# Nanobody against a Lentisphaerota iron-only hydrogenase system regulator

Target, the regulator or one of its domains: MAKKKKDNHIIVAIHVTDRVKQASRVQSVLTKYGGYIKTRIGLHEAKGKAASPNGLILLELVGADRCCRTVLADLNSVIGVEAKSVVFEH

Starting nanobody, numbered sequentially: QVQLVESGGGLVQPGGSLRLSCAASRSISGALYMGWYRQAPGKERESVASHSTSLGADYADSVKGRFTISRDNAKNTVYLQMNSLKPEDTAVYYCTTLYSSALEPSWGQGTQVTVSS

Backbone model:
């Protein structure tokens, strides 16, 4: 029995420039890849200007690098969304 | 690794049209995502049009119905057709792609579009 190295540990940072307008599109992408998302943290301006449309989402993904690339492609295709990743190989 | 070169910008009157091209140094049939951004003087960069293989095309509200993203795989080129141009469309336009072999999008250096009477 050969146990291969576990899935890579992947962090995705997502900047949303109009999170009110784009929330449903972003959520649809996250739902599509929900089986690969271990942790999701939503960040927005903690200094309490509810009028700010911008937000950050951090994801912890598990899975093959190919899945991460597909997630990044779909996220970046949503207008007002810019996504970047960091990959830790195990 | 991939180089992207935009062209087709210029000076145009309101109501006019331009077609921007983004030539890629590699086959674009492997691109999972393609997009166009713009940045006007004194403003933050904003996404304008995008396409992914699984979600299709998306457009900023300010350009819906006027701009169309497309590609020609045989020419390794991504296009942005811009119709009914307005002074507010004046900006440097950047193309971007994400290949299945990459973890970050690639970016061009931009082409200037100026809409002025």
């Amino acid at each position: 029995m050969a146990k291969k190295k576990k899935d890579n540990h992947i962090i995705v940072a997502i900047h949303v420039t109009d999170r009110v307008k784009q929330a449903s599109r972003v959520q649809s992408v996250l739902t599509k890849y929900g089986g690969y998302i271990k942790t999701r943290i939503g960040l927005h301006e903690a200094k309490g200007k509810a009028a700010s449309p911008n937000g950050l989402i951090l994801l912890e993904l598990v899975g093959a690098d190919r899945c991460c690339r597909t997630v990044l492609a779909d996220l970046n295709s949503v207008i007002g969304v810019e996504a970047k990743s960091v990959v830790f190989e195990h | 690794q991939v180089q992207l070169v935009e062209s087709g910008g210029g000076l145009v009157q309101p109501g006019g049209s331009l077609r921007l091209s983004c030539a890629a140094s590699r086959s674009i049939s492997g691109a999972l995502y393609m997009g166009w951004y713009r940045q006007a003087p004194g403003k933050e960069r904003e996404s304008v049009a995008s396409h992914s293989t699984s979600l299709g095309a998306d457009y900023a509200d300010s350009v819906k119905g006027r701009f169309t993203i497309s590609r020609d795989n045989a020419k390794n080129t991504v296009y942005l057709q811009m119709n009914s141009l307005k002074p507010e469309d004046t900006a440097v336009y950047y193309c971007t792609t994400l290949y299945s072999s990459a973890l970050e999008p690639s970016w061009g250096q931009g082409t200037q579009v100026t809409v002025s009477s």

All structures and binding effects here are predictions from modelled interfaces, not measurements.

## CDR2 and the target's Asp74

The starting design serves as the template. Its Leu55, in CDR2, packs against Asp74 on a target helix. Swap in Leu55→Asn and the predicted result is a much weaker binder. The model cannot place this mutant reliably, but the site may need leucine's nonpolar bulk more than a polar amide.

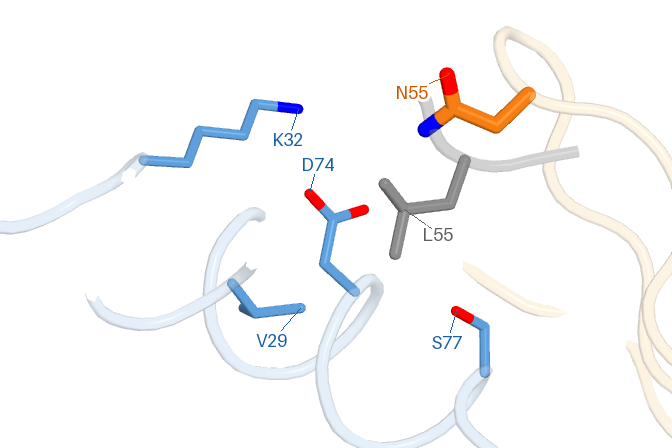
Leu55→Asn overlaid on the template's pose near target Lys32, Asp74 and Ser77, with the old side chain gray, the new one orange and target residues blue. In every panel, a dashed line is a polar contact in that particular model; some don't hold up in repeat predictions, and the text doesn't count them.

Ser52→Asn/Ser54→Gly replaces two CDR2 hydrogen bonders: Ser52 reaches target Asp74 and Ser77, and Ser54 reaches target Lys32 and Asp74. Per the model, the pair probably impairs recognition severely. No dependable pose emerges. Losing both hydroxyls plausibly dismantles the network around Asp74, though neither mutation can be blamed individually.

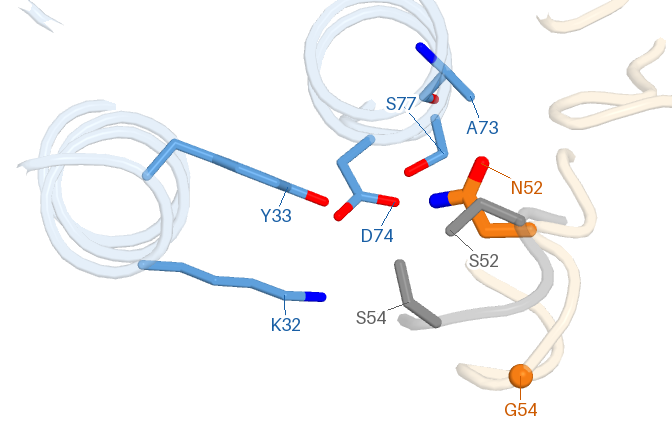
Ser52→Asn/Ser54→Gly overlaid on the template's pose near target Lys32, Asp74 and Ser77.

## CDR2 and the target's Ile79 loop

Tyr59 of the binder only grazes target Ile79. If the binder takes on Tyr59→Asp, its engagement will likely be impaired. The binding mode becomes uncertain, and so marginal a contact does little to explain the loss.

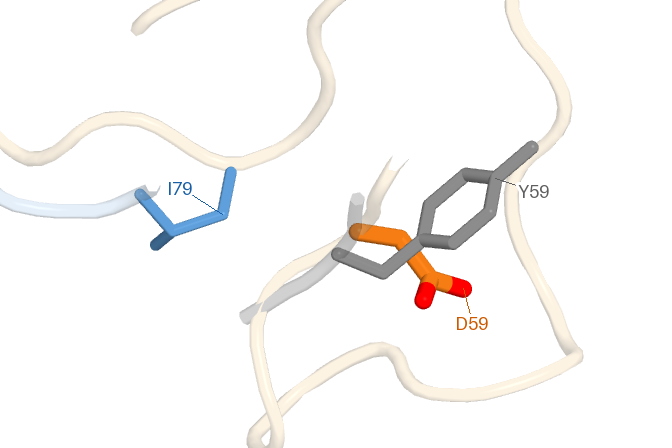
Tyr59→Asp beside target Ile79.

Tyr59→Leu puts a nonpolar side chain at the same glancing contact. This mutant is predicted to bind more loosely, again without a trustworthy pose. Since charged and nonpolar replacements both fare worse, the aromatic ring may support the nanobody's own structure.

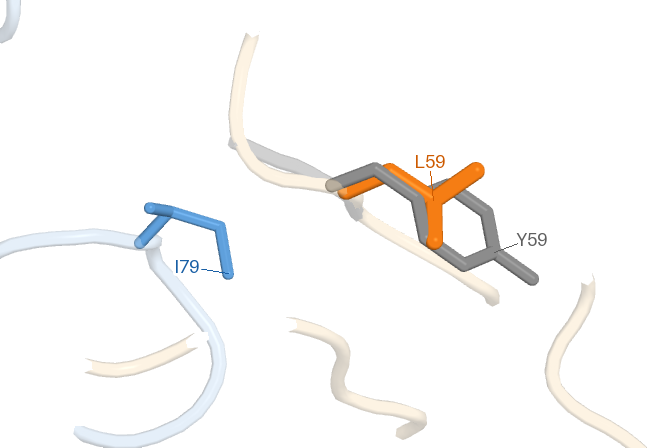
Tyr59→Leu beside target Ile79.

Asp58→Ala removes a CDR2 carboxylate that forms a salt bridge with target Arg25, while the residue also packs on Ile79 and hydrogen bonds to its backbone. Following the mutation, the modelled complex shows improved binding, and this becomes the template.

Ala58 keeps only the packing. Elsewhere, binder Tyr37 gains a hydrogen bond to the target's Val81 backbone and Leu103 packs on Val87, although binder Lys64 now lies near the like-charged Arg25. Perhaps stripping water from a carboxylate beside hydrophobic Ile79 costs more than its polar bonds repay.

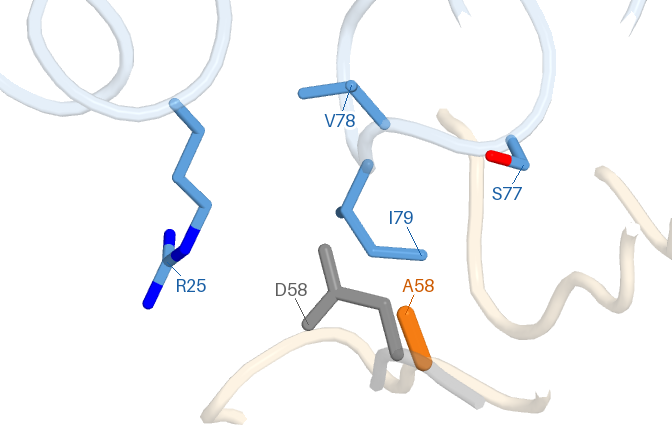
Asp58→Ala with target Arg25 and Ile79.

## CDR3 along the target's helix and strand

Leu103, in CDR3, packs on target Val87 and makes backbone hydrogen bonds with Ser85, both strand residues. Swap in Leu103→Phe and the binder is expected to end up weaker.

The ring contacts target Ile10, Asp65, Arg69 and Val87, and one bond to Ser85 survives, but the backbone-to-backbone bond goes. Binder Ala102 and Glu104 also lose contacts with Arg69 and Lys84, respectively. On this template, the extra packing may not repay the disturbance to the loop.

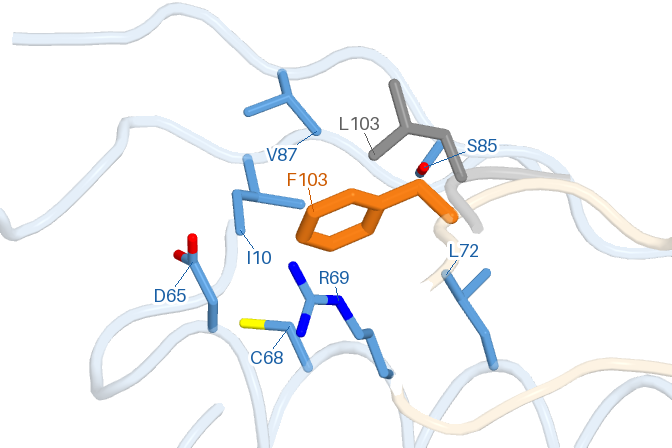
Leu103→Phe among target Ile10, Asp65, Arg69, Ser85 and Val87.

Binder Ser100 hydrogen bonds to target Arg69 through its backbone. Per the model, Ser100→Arg probably leaves recognition intact, and the template stays. The bond persists, although the one from Ala102 to Arg69 is lost. A backbone contact presumably cares little which side chain is attached.

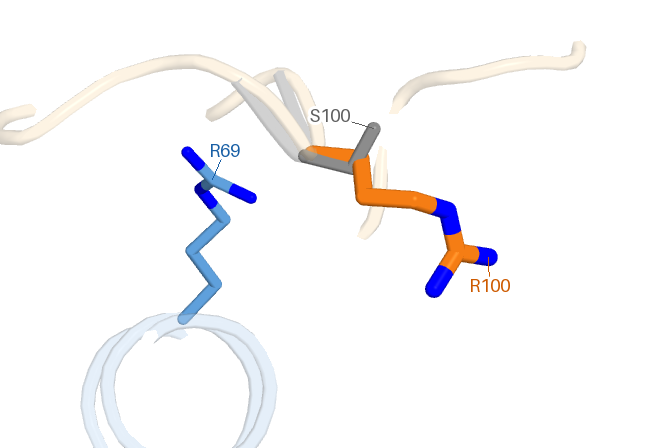
Ser100→Arg beside target Arg69.

Further along CDR3, Pro105 just brushes target Asn76 and Ala83. If the binder takes on Pro105→Ala, engagement will likely be impaired. Alanine makes no lasting contact, and binder residues 102 to 104 lose interactions, including the backbone pairing with Ser85. It may give up proline's rigidity while offering nothing in return.

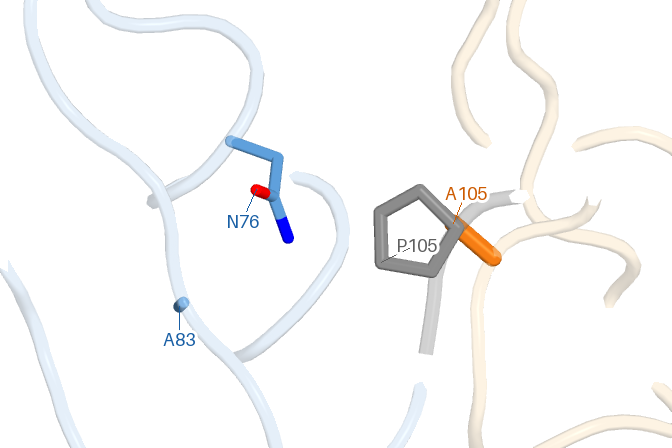
Pro105→Ala near target Asn76 and Ala83.

Pro105→Lys places a long, positive side chain at that same light contact with Asn76 and Ala83. The prediction is tighter binding, and the mutant becomes the template.

Lys105 packs on target Asn76 and Glu82, hydrogen bonding to the first and forming a salt bridge with the second, while binder Tyr37 loses its bond to Val81. Unlike alanine, lysine has the reach and charge to link helix and strand, which probably outweighs the lost rigidity.

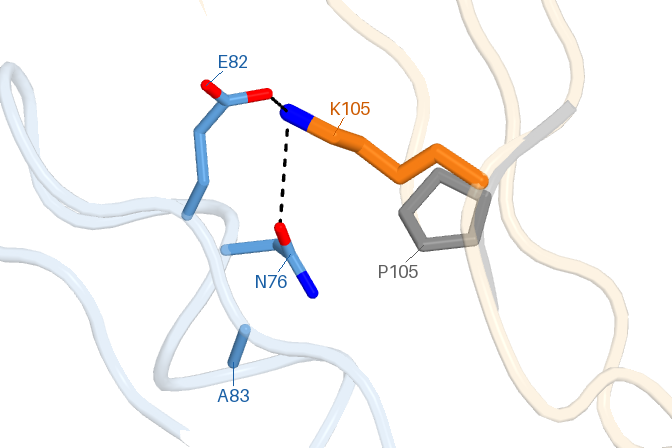
Pro105→Lys with target Asn76, Glu82 and Ala83.

Binder Ala102 now makes only faint contact with target Leu72. Following Ala102→Ser, the modelled complex shows impaired binding. The serine merely skims Arg69, and neighboring Leu103 packs on target Cys68 and Arg69 but loses its backbone pairing with Ser85. The hydroxyl may shift the loop without finding a good partner.

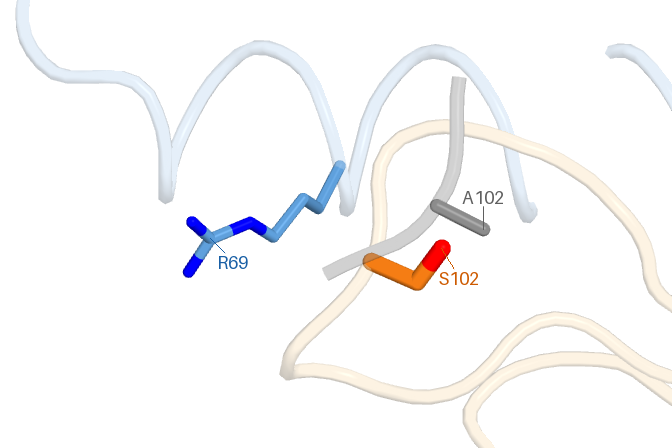
Ala102→Ser beside target Arg69.

Ala102→Ser/Lys105→Pro alters both the faint Leu72 contact and the lysine's links to Asn76 and Glu82. Swap in both and the predicted binder ends up far weaker. Pro105 hardly reaches Asn76 and Ala83, and the Ser85 pairing is again missing. The drop exceeds that of Ala102→Ser alone, consistent with a real contribution from Lys105.

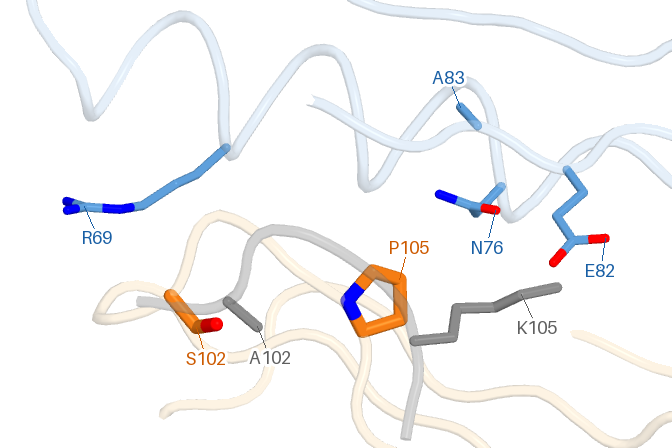
Ala102→Ser/Lys105→Pro near target Arg69, Asn76, Glu82 and Ala83.

## The helix face from Arg69 to Ser77

In the current template, binder Ser52 hydrogen bonds to target Asp74. Per the model, Ser52→Arg probably damages recognition badly, and no reliable pose is found. Arginine would complement the charge but may not fit. Together with the earlier Asn52 double mutant, this suggests a site with room only for a small residue.

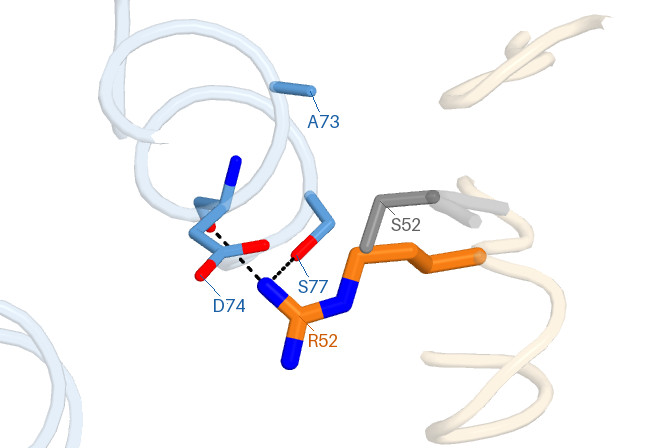
Ser52→Arg overlaid on the template's pose near target Ala73, Asp74 and Ser77.

Binder Ser100 has only a slight contact with target Arg69 at this stage. If the binder takes on Ser100→Gln, engagement will likely be preserved, and the template is unchanged. Gln100 bonds to Arg69 through its backbone, as Arg100 does, so the side chain seems to matter little.

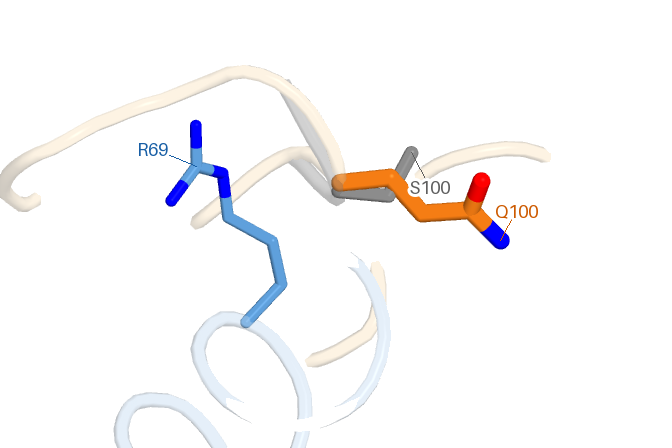
Ser100→Gln beside target Arg69.

The binder's Tyr33, in CDR1, lies against target Ala73, Asn76 and Ser77. With Tyr33→Gly, the nanobody is expected to bind far more loosely. Its placement becomes uncertain. Glycine presumably leaves a gap over the helix and may also loosen CDR1.

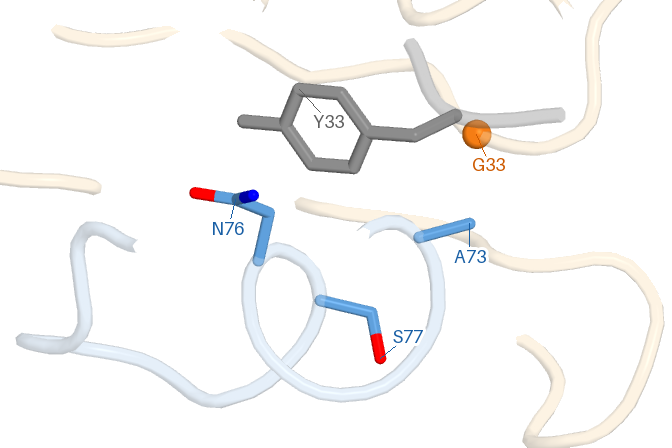
Binder Tyr33→Gly overlaid on the template's pose near target Ala73, Asn76 and Ser77.

Ser50, in CDR2, packs on target Ser77 and hydrogen bonds to its backbone. Following Ser50→Asn, the modelled complex shows essentially unchanged binding, so the mutation is not kept. Asn50 retains both contacts and adds a bond to the Asn76 backbone. The extra bond may only offset the cost of burying a larger polar group.

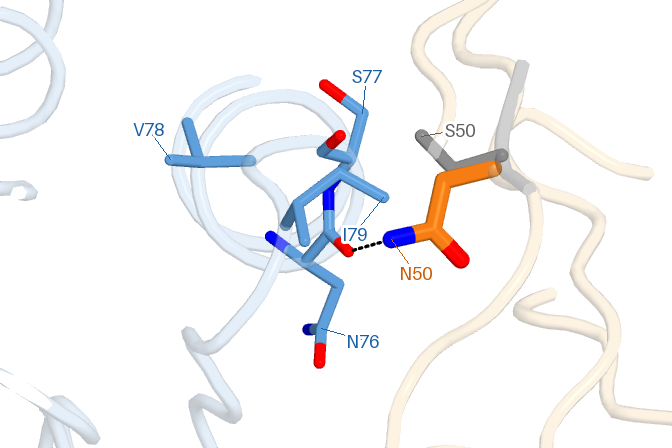
Ser50→Asn with target Asn76 and Ser77.

## CDR1 and CDR3

Ala31→Ile/Leu103→Phe combines a CDR1 position that has no steady target contact with the CDR3 residue whose backbone pairs with target Ser85. Swap in both and the predicted result is a stronger binder, which becomes the template.

Ile31 also stays off the target. Phe103 again packs on Ile10, Asp65, Arg69 and Val87 and keeps one bond to Ser85, while binder Ser52 regains its bond to Ser77. The ring's contacts match those of the weaker Leu103→Phe single mutant, so they do not explain the reversal. Ile31 might help shape CDR1, or Lys105, absent from that earlier template, might steady CDR3. Neither new mutation can be credited alone.

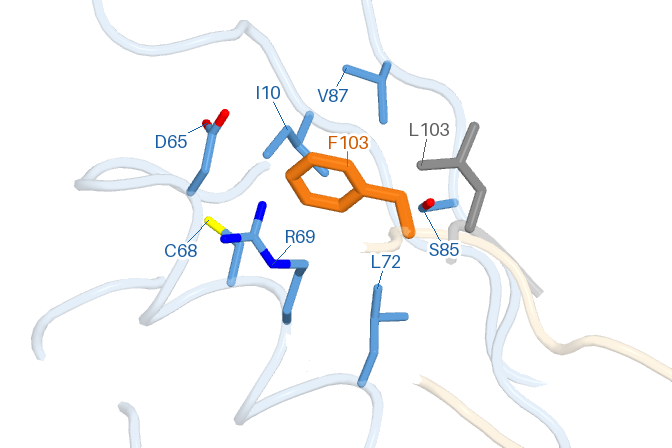
Leu103→Phe among target Ile10, Asp65, Arg69, Ser85 and Val87.

## The resulting interface

The best design carries Ala31→Ile/Asp58→Ala/Leu103→Phe/Pro105→Lys. It is predicted to bind far better than the start, with a confidently modelled interface.

Its sequence: QVQLVESGGGLVQPGGSLRLSCAASRSISGILYMGWYRQAPGKERESVASHSTSLGAAYADSVKGRFTISRDNAKNTVYLQMNSLKPEDTAVYYCTTLYSSAFEKSWGQGTQVTVSS

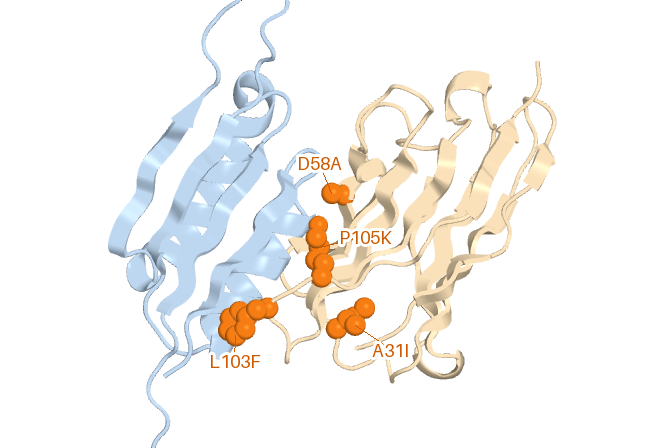
The final complex, with the target pale blue, the binder pale orange and side chains that differ from the start as orange spheres.

The predictions favor covering the target's Arg69–Ser77 helix face with bulky side chains, notably binder Tyr33 and Leu55, and meeting Asp74 with small hydroxyls at 52 and 54. Binder Leu32 and Leu98 add packing, and framework Arg45 and Asp61 form salt bridges with target Glu82 and Lys21, though these four are untested.

Beside target Ile79, the model prefers a small nonpolar residue at 58, with tyrosine retained at 59. In CDR3 it favors alanine at 102 and a long, positive side chain at 105 to reach Asn76 and Glu82. Phenylalanine at 103 is favored only in the design that also carries Ile31 and Lys105. Positions 50 and 100 tolerate the polar alternatives tried.

The predictions argue against stripping the side chain from 33, enlarging 52, making 55 or 102 polar, and shortening 105.